The target was an anti-sigma factor antagonist from Bacteroidota, possibly a single domain of the protein. Its site was a mostly helical surface with adjoining loops, where hydrophobic side chains lay among serines and charged residues.

Target sequence: MSFSTKKYDNYTLIVFSTDKLDAVVSPDLKAELVLINKGGEKNILIDLTSVKYCDSSGLSALLIGNRLCKEASGSFILSCLQASVQKLIVISQLDSVLTITPTLPEAIDLLFMEEIERDLDLGDLDD

The starting design was a 64-residue minibinder with three helices: PSRDFLFLLLFDNEDFREDYIFLIERLKEIIESDDVSPEDKPIVRELYKGIKEEFRDLLEKARS

The two are predicted to dock like this:
């Protein structure tokens, strides 16, 4: 059991319970991201508190989740990254692609701010 | 059992191939540039090797 999923009114939260996001976990995560997205949820938050190691398979899963949410006009936000995982994202230059906050409350706040911005952009389309 | 199968089925629709290709190309560019430190370049090389092997494996499974 590598992660759990909890649905809220405006987002789905994924919380890892294993210390590795690698090729053992990645296929299950990718399948879950697809199922969440096809079920109509466009907003996904991921809590990476427990994760100490990530490899290229893990990175591909995060990129897939990011693209699924962006194409649905939703948010994909990573939170609680340990230093080792943060470094991996920076040296692979994915910090310009992925949205990261230090804590889960900050990710929730950012999600709602992004939803407000998306709603305002729709209201301004005619101007 | 079916999560790997579901992923492989959706992978064959090319949507996720773009994410793999994006990561492969990004890591290749980093390795070829002077923008990453010498101590970090081996880490990027290992990521690049790993994602290419995974991509090849998935393409082979999608054809079987």
């Amino acid at each position: 059991m590598s992660f759990s999923t909890k649905k809220y009114d405006n987002y789905t939260l994924i919380v890892f319970s294993t210390d590795k996001l690698d090729a053992v976990v990645s296929p299950d995560l990718k399948a879950e991201l697809v199922l969440i997205n096809k079920g109509g949820e466009k907003n996904i938050l991921i809590d990476l508190t427990s994760v100490k190691y990530c490899d290229s398979s893990g990175l591909s899963a995060l990129l897939i989740g990011n693209r699924l949410c962006k194409e649905a006009s939703g948010s994909f936000i990573l939170s609680c990254l340990q230093a080792s995982v943060q470094k991996l994202i920076v040296i692979s230059q994915l910090d310009s692609v992925l949205t990261i906050t230090p804590t889960l409350p900050e990710a929730i706040d950012l999600l709602f701010m992004e939803e407000i911005e998306r709603d305002l952009d729709l209201g301004d389309l005619d101007d | 059992p079916s999560r790997d199968f579901l992923f492989l089925l959706l992978f064959d629709n090319e949507d996720f191939r773009e994410d793999y290709i994006f990561l492969i190309e990004r890591l290749k560019e980093i390795i070829e540039s002077d923008d990453v430190s010498p101590e970090d370049k081996p880490i990027v090389r290992e990521l690049y090797k790993g994602i290419k092997e995974e991509f090849r494996d998935l393409l082979e499974k999608a054809r079987s």

All structures and outcomes here were computed rather than measured, so each statement about binding is a prediction from a modelled interface.

## Mutant 1: position 20

Changing binder tyrosine 20 to histidine gave predicted binding on par with the starting design. On helix 2, the tyrosine had hydrogen bonded to target Lys30 and rested against Ser60. Histidine instead bonded to target Ser60 and touched Ile64, apparently an even trade. The start remained the working design.

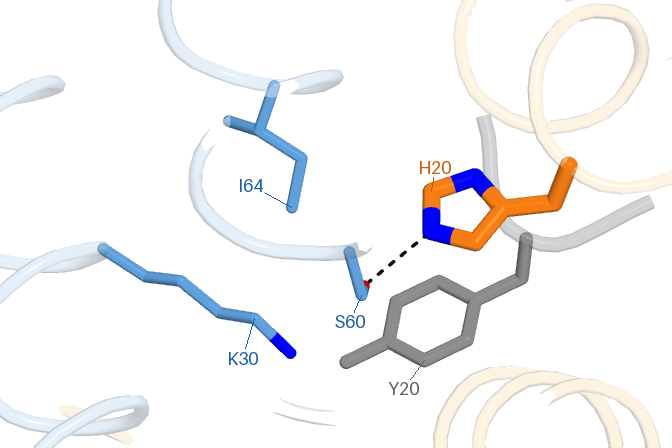
Tyrosine 20 to histidine near target Lys30, Ser60 and Ile64, with the old side chain gray, the new one orange and target residues blue. Only one of the repeated predictions is pictured each time, with dashes for its possible hydrogen bonds; the text follows the consensus of the predictions, so the two can differ.

## Mutant 2: position 22

For tyrosine 20's helix 2 neighbour, the mutation phenylalanine 22 to tryptophan gave higher predicted binding. Phenylalanine had lain against target Leu63 and Val97, whereas tryptophan met Leu94 and Val97. The larger ring may have covered this hydrophobic patch better. Binder Asn13 and Val36 also gained contacts, although binder Arg26 lost a hydrogen bond. Trp22 was carried forward.

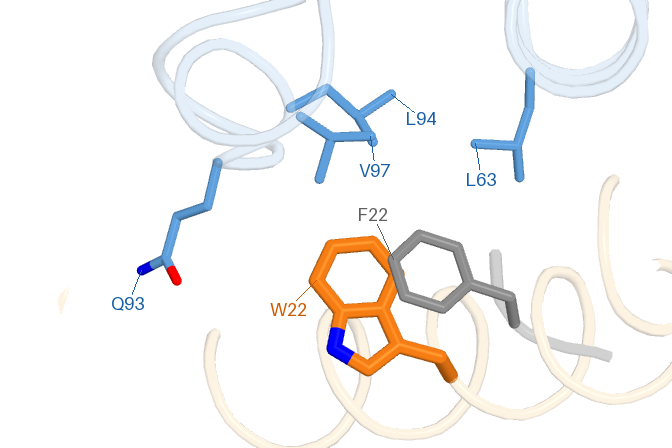
Phenylalanine 22 to tryptophan, with target Leu63, Gln93, Leu94 and Val97.

## Mutant 3: position 54

Given glutamate 54 to arginine, expected binding was greatly diminished. This helix 3 glutamate had made a salt bridge to target Lys30 and a hydrogen bond to Ser60. The mutant could not be placed reliably on the target, so repulsion between arginine and that lysine is only a plausible explanation. Glutamate stayed.

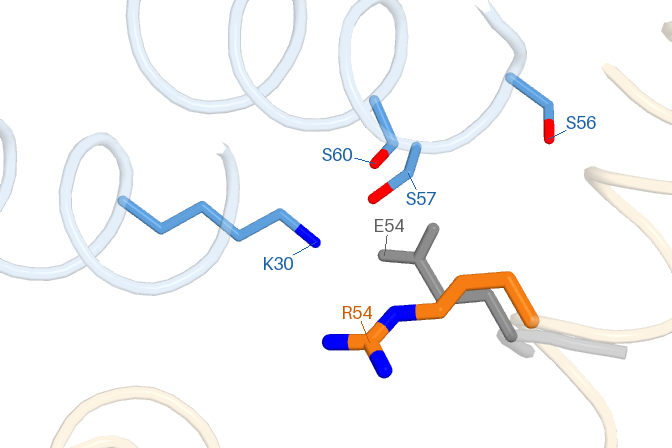
Glutamate 54 to arginine, with target Lys30, Ser56, Ser57 and Ser60.

## Mutant 4: positions 7 and 10

After phenylalanine 7 to tyrosine and leucine 10 to phenylalanine, the binder was predicted to bind much as before. Both helix 1 positions lost steady contact, the first with target Lys30 and Ile64, the second with Val34 and Leu68. Binder Phe5 picked up target Ala31 and Val34, perhaps compensating. Neither mutation was kept.

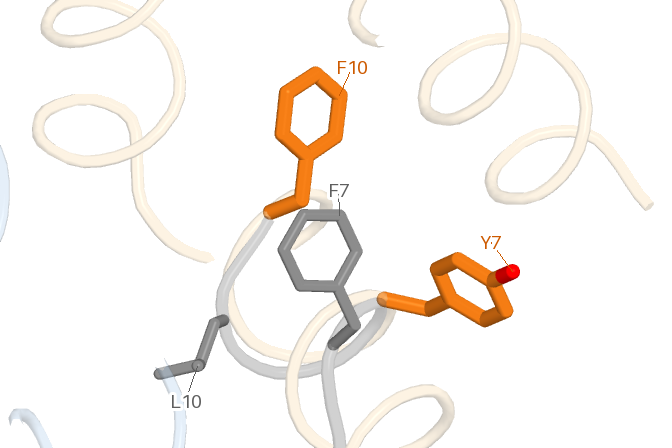
Phenylalanine 7 to tyrosine and leucine 10 to phenylalanine, with the old binder laid onto the new pose and no target residue near enough to draw.

## Mutant 5: position 7

The phenylalanine 7 to isoleucine mutant was predicted to bind more strongly than the working design. The side chain stayed against target Lys30 but exchanged Ile64 for Pro27, while binder Leu10 reached target Ile64. A smaller, branched residue may have let helix 1 settle better. Ile7 was adopted.

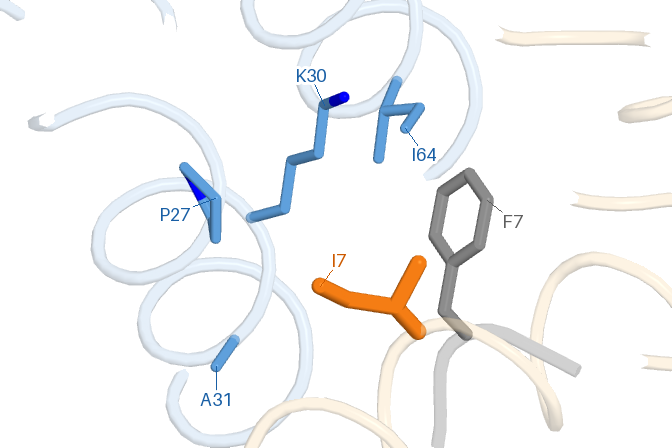
Phenylalanine 7 to isoleucine, with target Pro27, Lys30, Ala31 and Ile64.

## Mutant 6: positions 9 and 19

For leucine 9 to glutamate with aspartate 19 to leucine, computed binding was higher. On helix 1, position 9 went from grazing target Lys38 to forming a salt bridge with it. On helix 2, position 19 gave up its salt bridge to target Arg67 and nestled against Leu63, Ile64 and Arg67. Either the new charge pair or the hydrophobic packing could have helped, and both mutations were carried forward.

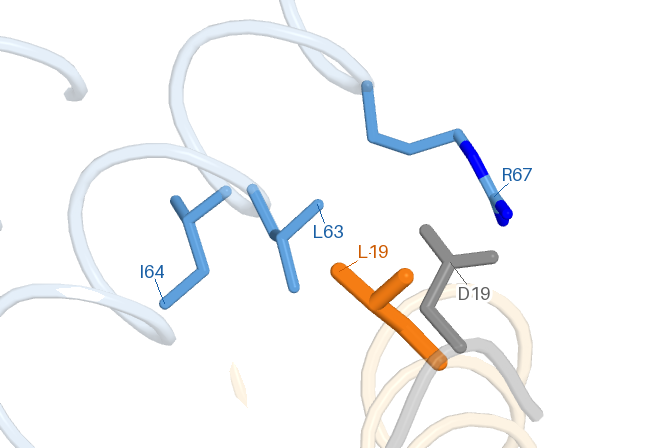
Aspartate 19 to leucine, with target Leu63, Ile64 and Arg67.

## Mutant 7: position 16

Given phenylalanine 16 to tyrosine, expected binding was essentially unaltered. Either ring on helix 2 lay against target Ile64, Arg67, Leu68 and Glu71. Tyrosine added a hydrogen bond to that glutamate, which may only have repaid the cost of shedding water. Phenylalanine stayed.

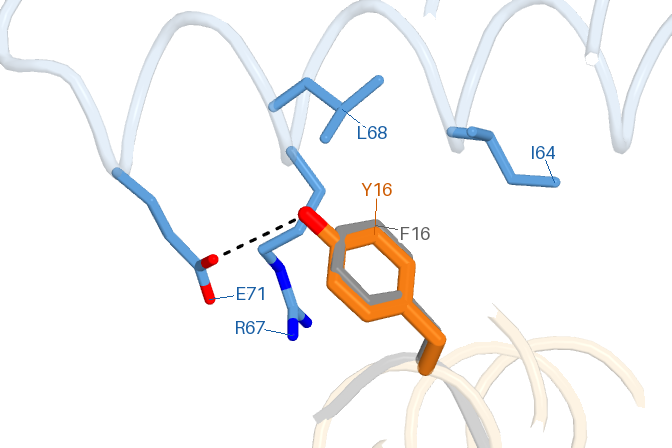
Phenylalanine 16 to tyrosine, with target Ile64, Arg67, Leu68 and Glu71.

## Mutant 8: position 19

After leucine 19 to tryptophan, the binder was predicted to bind more loosely. Tryptophan touched the same target residues, Leu63, Ile64 and Arg67, but helix 1 lost contacts with target Pro27, Val34 and Lys38. Despite gains elsewhere, the bulk probably disturbed the neighbouring packing, and leucine was retained.

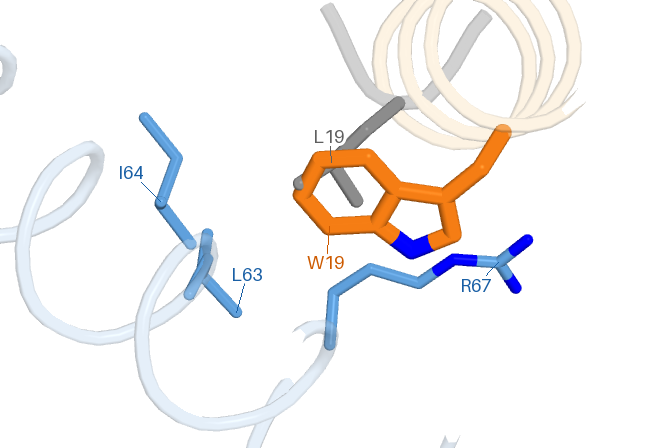
Leucine 19 to tryptophan, with target Leu63, Ile64 and Arg67.

## Mutant 9: positions 7 and 15

Combining isoleucine 7 to phenylalanine with aspartate 15 to glutamate gave far weaker predicted binding. Position 7 swung back from target Pro27 to Ile64, which binder Leu10 no longer reached. Position 15, on helix 2, kept its salt bridge to target Arg67, lost its backbone hydrogen bond there and pressed against the like-charged target Glu71. Undoing an earlier gain plausibly contributed, but this pair alone could not apportion the loss. Both were dropped.

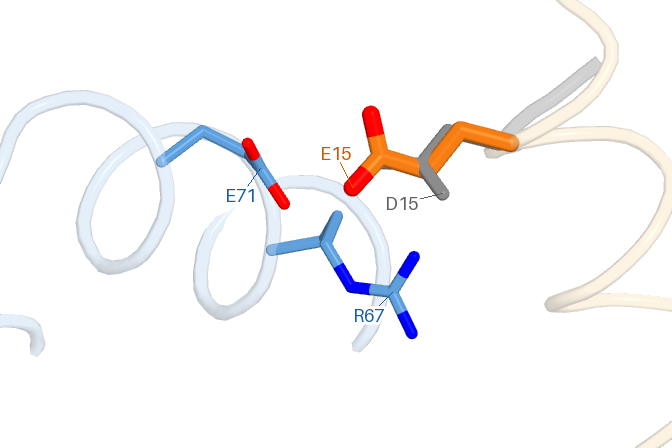
Aspartate 15 to glutamate, with target Arg67 and Glu71.

## Mutant 10: positions 35 and 51

For aspartate 35 to histidine with isoleucine 51 to tyrosine, modelled binding was much lower. Loop position 35 only brushed target Gln93 either way. On helix 3, isoleucine had touched target Ser56; tyrosine bonded to its backbone and spread onto Leu59 and Ser60, while binder Leu47 lost target Asp55. Crowding by the ring is a reasonable but untested guess. Neither mutation was kept.

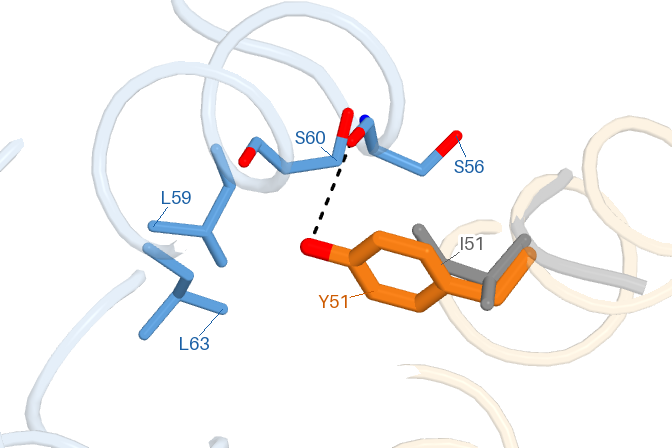
Isoleucine 51 to tyrosine, with target Ser56, Leu59, Ser60 and Leu63.

## Mutant 11: position 15

Given aspartate 15 to glutamate alone, expected binding hardly changed. The salt bridge to target Arg67 survived without the backbone hydrogen bond. This suggested that mutant 9 had suffered from binder Phe7, alone or in combination with the glutamate. Aspartate stayed.

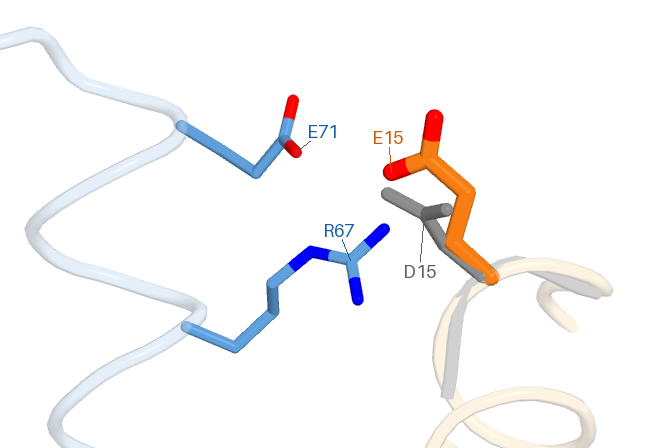
Aspartate 15 to glutamate, beside target Arg67 and Glu71.

## Mutant 12: positions 19 and 20

After leucine 19 to glutamine and tyrosine 20 to methionine, looser binding was predicted. Glutamine bonded to the backbone of target Leu63 but left Ile64. Methionine made no lasting contact, forfeiting tyrosine's bond to target Lys30 and its packing against Ser60 and Ile64. Either loss could have mattered, and the pair was discarded.

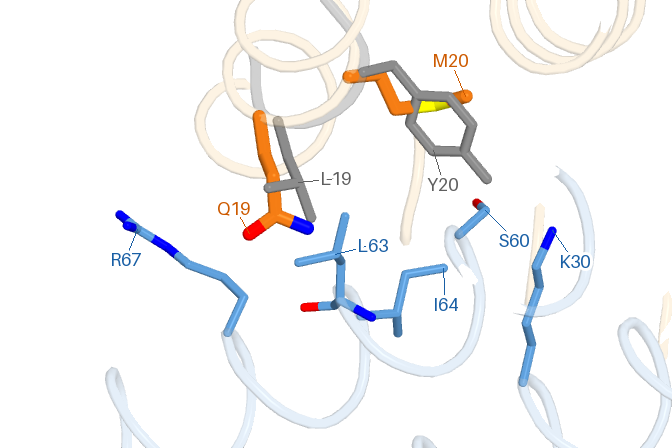
Leucine 19 to glutamine and tyrosine 20 to methionine, with target Lys30, Ser60, Leu63, Ile64 and Arg67.

## Mutant 13: position 51

The isoleucine 51 to valine mutant had predicted binding on par with the working design. Valine still touched target Ser56, so the extra carbon seemed to contribute little. Isoleucine remained.

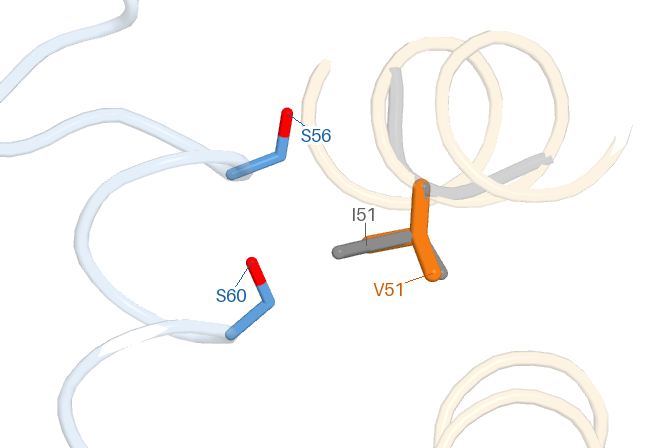
Isoleucine 51 to valine, with target Ser56 and Ser60.

## Mutant 14: position 26

For arginine 26 to asparagine, computed binding was steady. In the working design, this helix 2 arginine hydrogen bonded to the backbone of target Gln93. Asparagine bonded to the backbone of target Ser92 instead, apparently an equivalent arrangement. Arginine was retained.

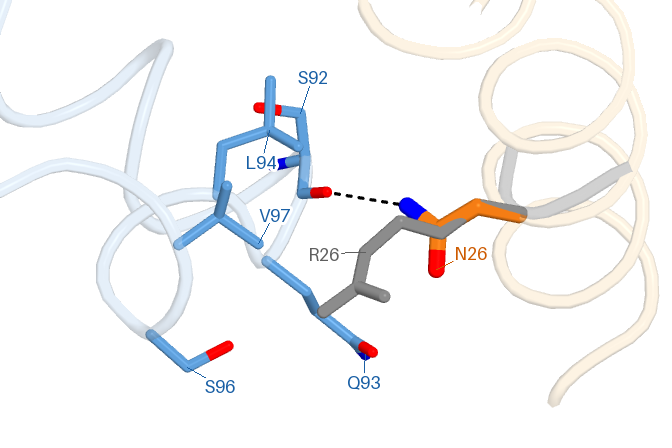
Arginine 26 to asparagine, with target Ser92, Gln93, Leu94, Ser96 and Val97.

## Mutant 15: positions 15 and 16

Given aspartate 15 to glutamate and phenylalanine 16 to tyrosine, expected binding was about the same, as with each alone. Position 15 lost its salt bridge to target Arg67 but held the backbone bond, while tyrosine hydrogen bonded to target Glu71. This polar reshuffling was not adopted.

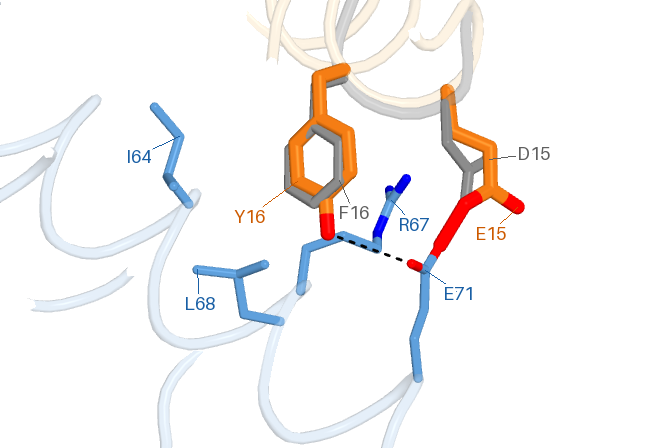
Aspartate 15 to glutamate and phenylalanine 16 to tyrosine, with target Ile64, Arg67, Leu68 and Glu71.

## Mutant 16: position 43

After isoleucine 43 to leucine, the binder was predicted to bind as before. This helix 3 residue kept target Ile91 and added Leu88, while binder Leu47 lost target Asp55, possibly cancelling the gain. Isoleucine stayed.

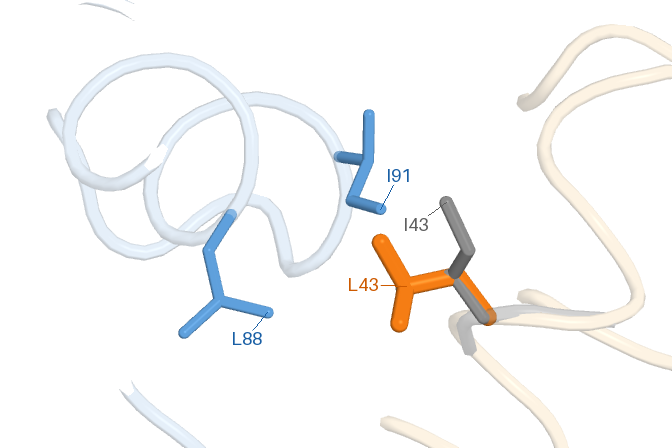
Isoleucine 43 to leucine, with target Leu88 and Ile91.

## Mutant 17: position 10

The leucine 10 to proline mutant showed far weaker predicted binding. Packing against target Val34 and Ile64 vanished, and binder Arg3 lost its salt bridge to target Asp28. Proline cannot donate a backbone hydrogen bond and probably distorted helix 1, since lost contact here had been tolerated in mutant 4. Leucine remained.

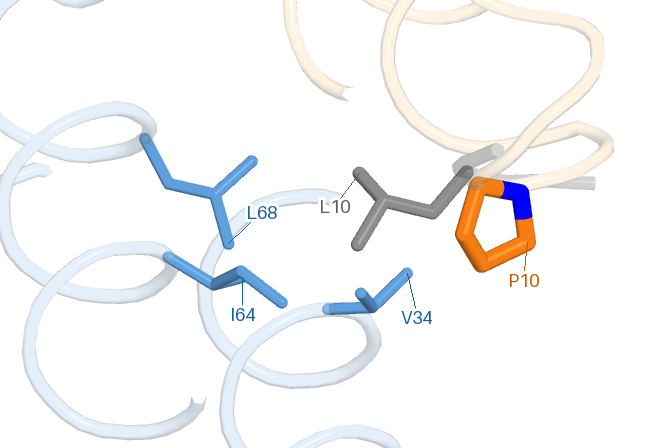
Leucine 10 to proline, with target Val34, Ile64 and Leu68.

## Mutant 18: position 35

For aspartate 35 to isoleucine, modelled binding held level. Both residues merely skimmed target Gln93, and aspartate stayed. Such tolerance pointed toward binder Tyr51 as the trouble in mutant 10, although histidine was never tested alone.

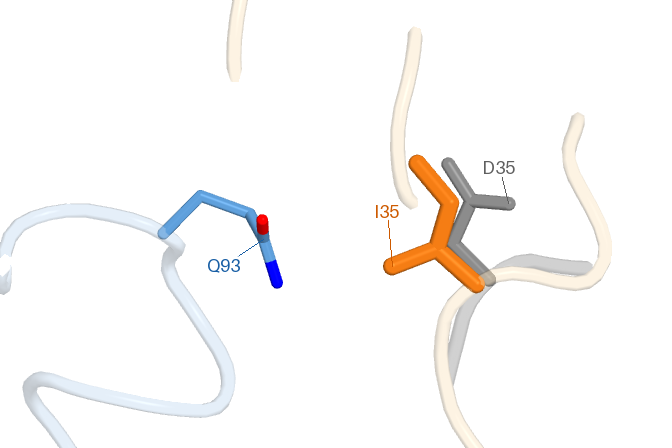
Aspartate 35 to isoleucine, with target Gln93.

## Mutant 19: positions 23 and 25

Given leucine 23 to phenylalanine and glutamate 25 to glutamine, both on helix 2, expected binding was little altered. The ring kept leucine's contacts with target Leu63 and Leu94 and added Leu59, while position 25 stayed out of steady contact. The contacts did not clearly explain why the added packing brought no gain. Neither mutation was kept.

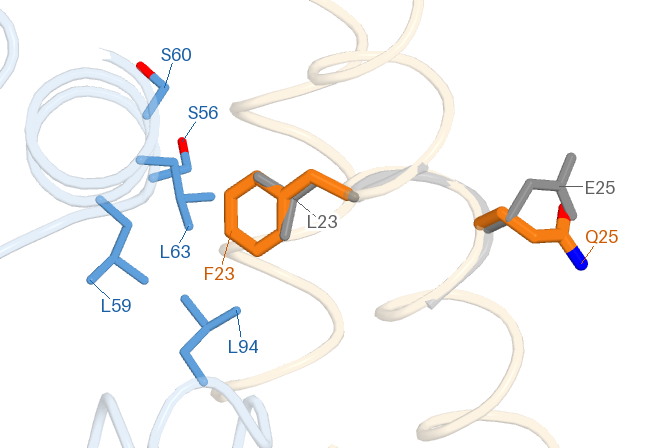
Leucine 23 to phenylalanine and glutamate 25 to glutamine, with target Ser56, Leu59, Ser60, Leu63 and Leu94.

## What the predictions favored

The best design was mutant 6, carrying Ile7, Glu9, Leu19 and Trp22. Its interface was confidently modelled, and its predicted binding was far better than the start's.

Final sequence: PSRDFLILELFDNEDFRELYIWLIERLKEIIESDDVSPEDKPIVRELYKGIKEEFRDLLEKARS

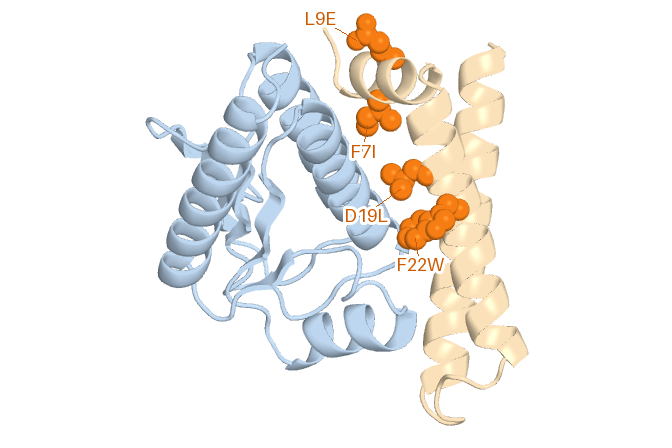
The final complex, with the target pale blue, the binder pale orange and side chains that differ from the start as orange spheres.

The predictions favored a hydrophobic centre on helix 2. Binder Phe16 and Leu19 covered the target helix around Ile64, binder Tyr20 linked it to target Lys30, and binder Trp22 and Leu23 reached target Leu94. Helix 1 did best with aliphatic Ile7 and Leu10, while aliphatic residues at binder positions 43, 44, 47 and 51 covered target Ile91, Leu88 and Ser56.

Around that centre, the favored design paired opposite charges: binder Glu54 with target Lys30, and likewise Glu9 with Lys38, Asp15 with Arg67, Asp40 with Lys87 and Arg3 with Asp28. Binder positions 15, 16, 26, 35 and 43 tolerated the single substitutions tried.

The predictions argued against arginine at binder position 54, proline at 10, tryptophan at 19 and phenylalanine at 7. Less certainly, because the evidence came from paired mutations, they also disfavored a large ring at 51 and glutamine at 19 combined with methionine at 20.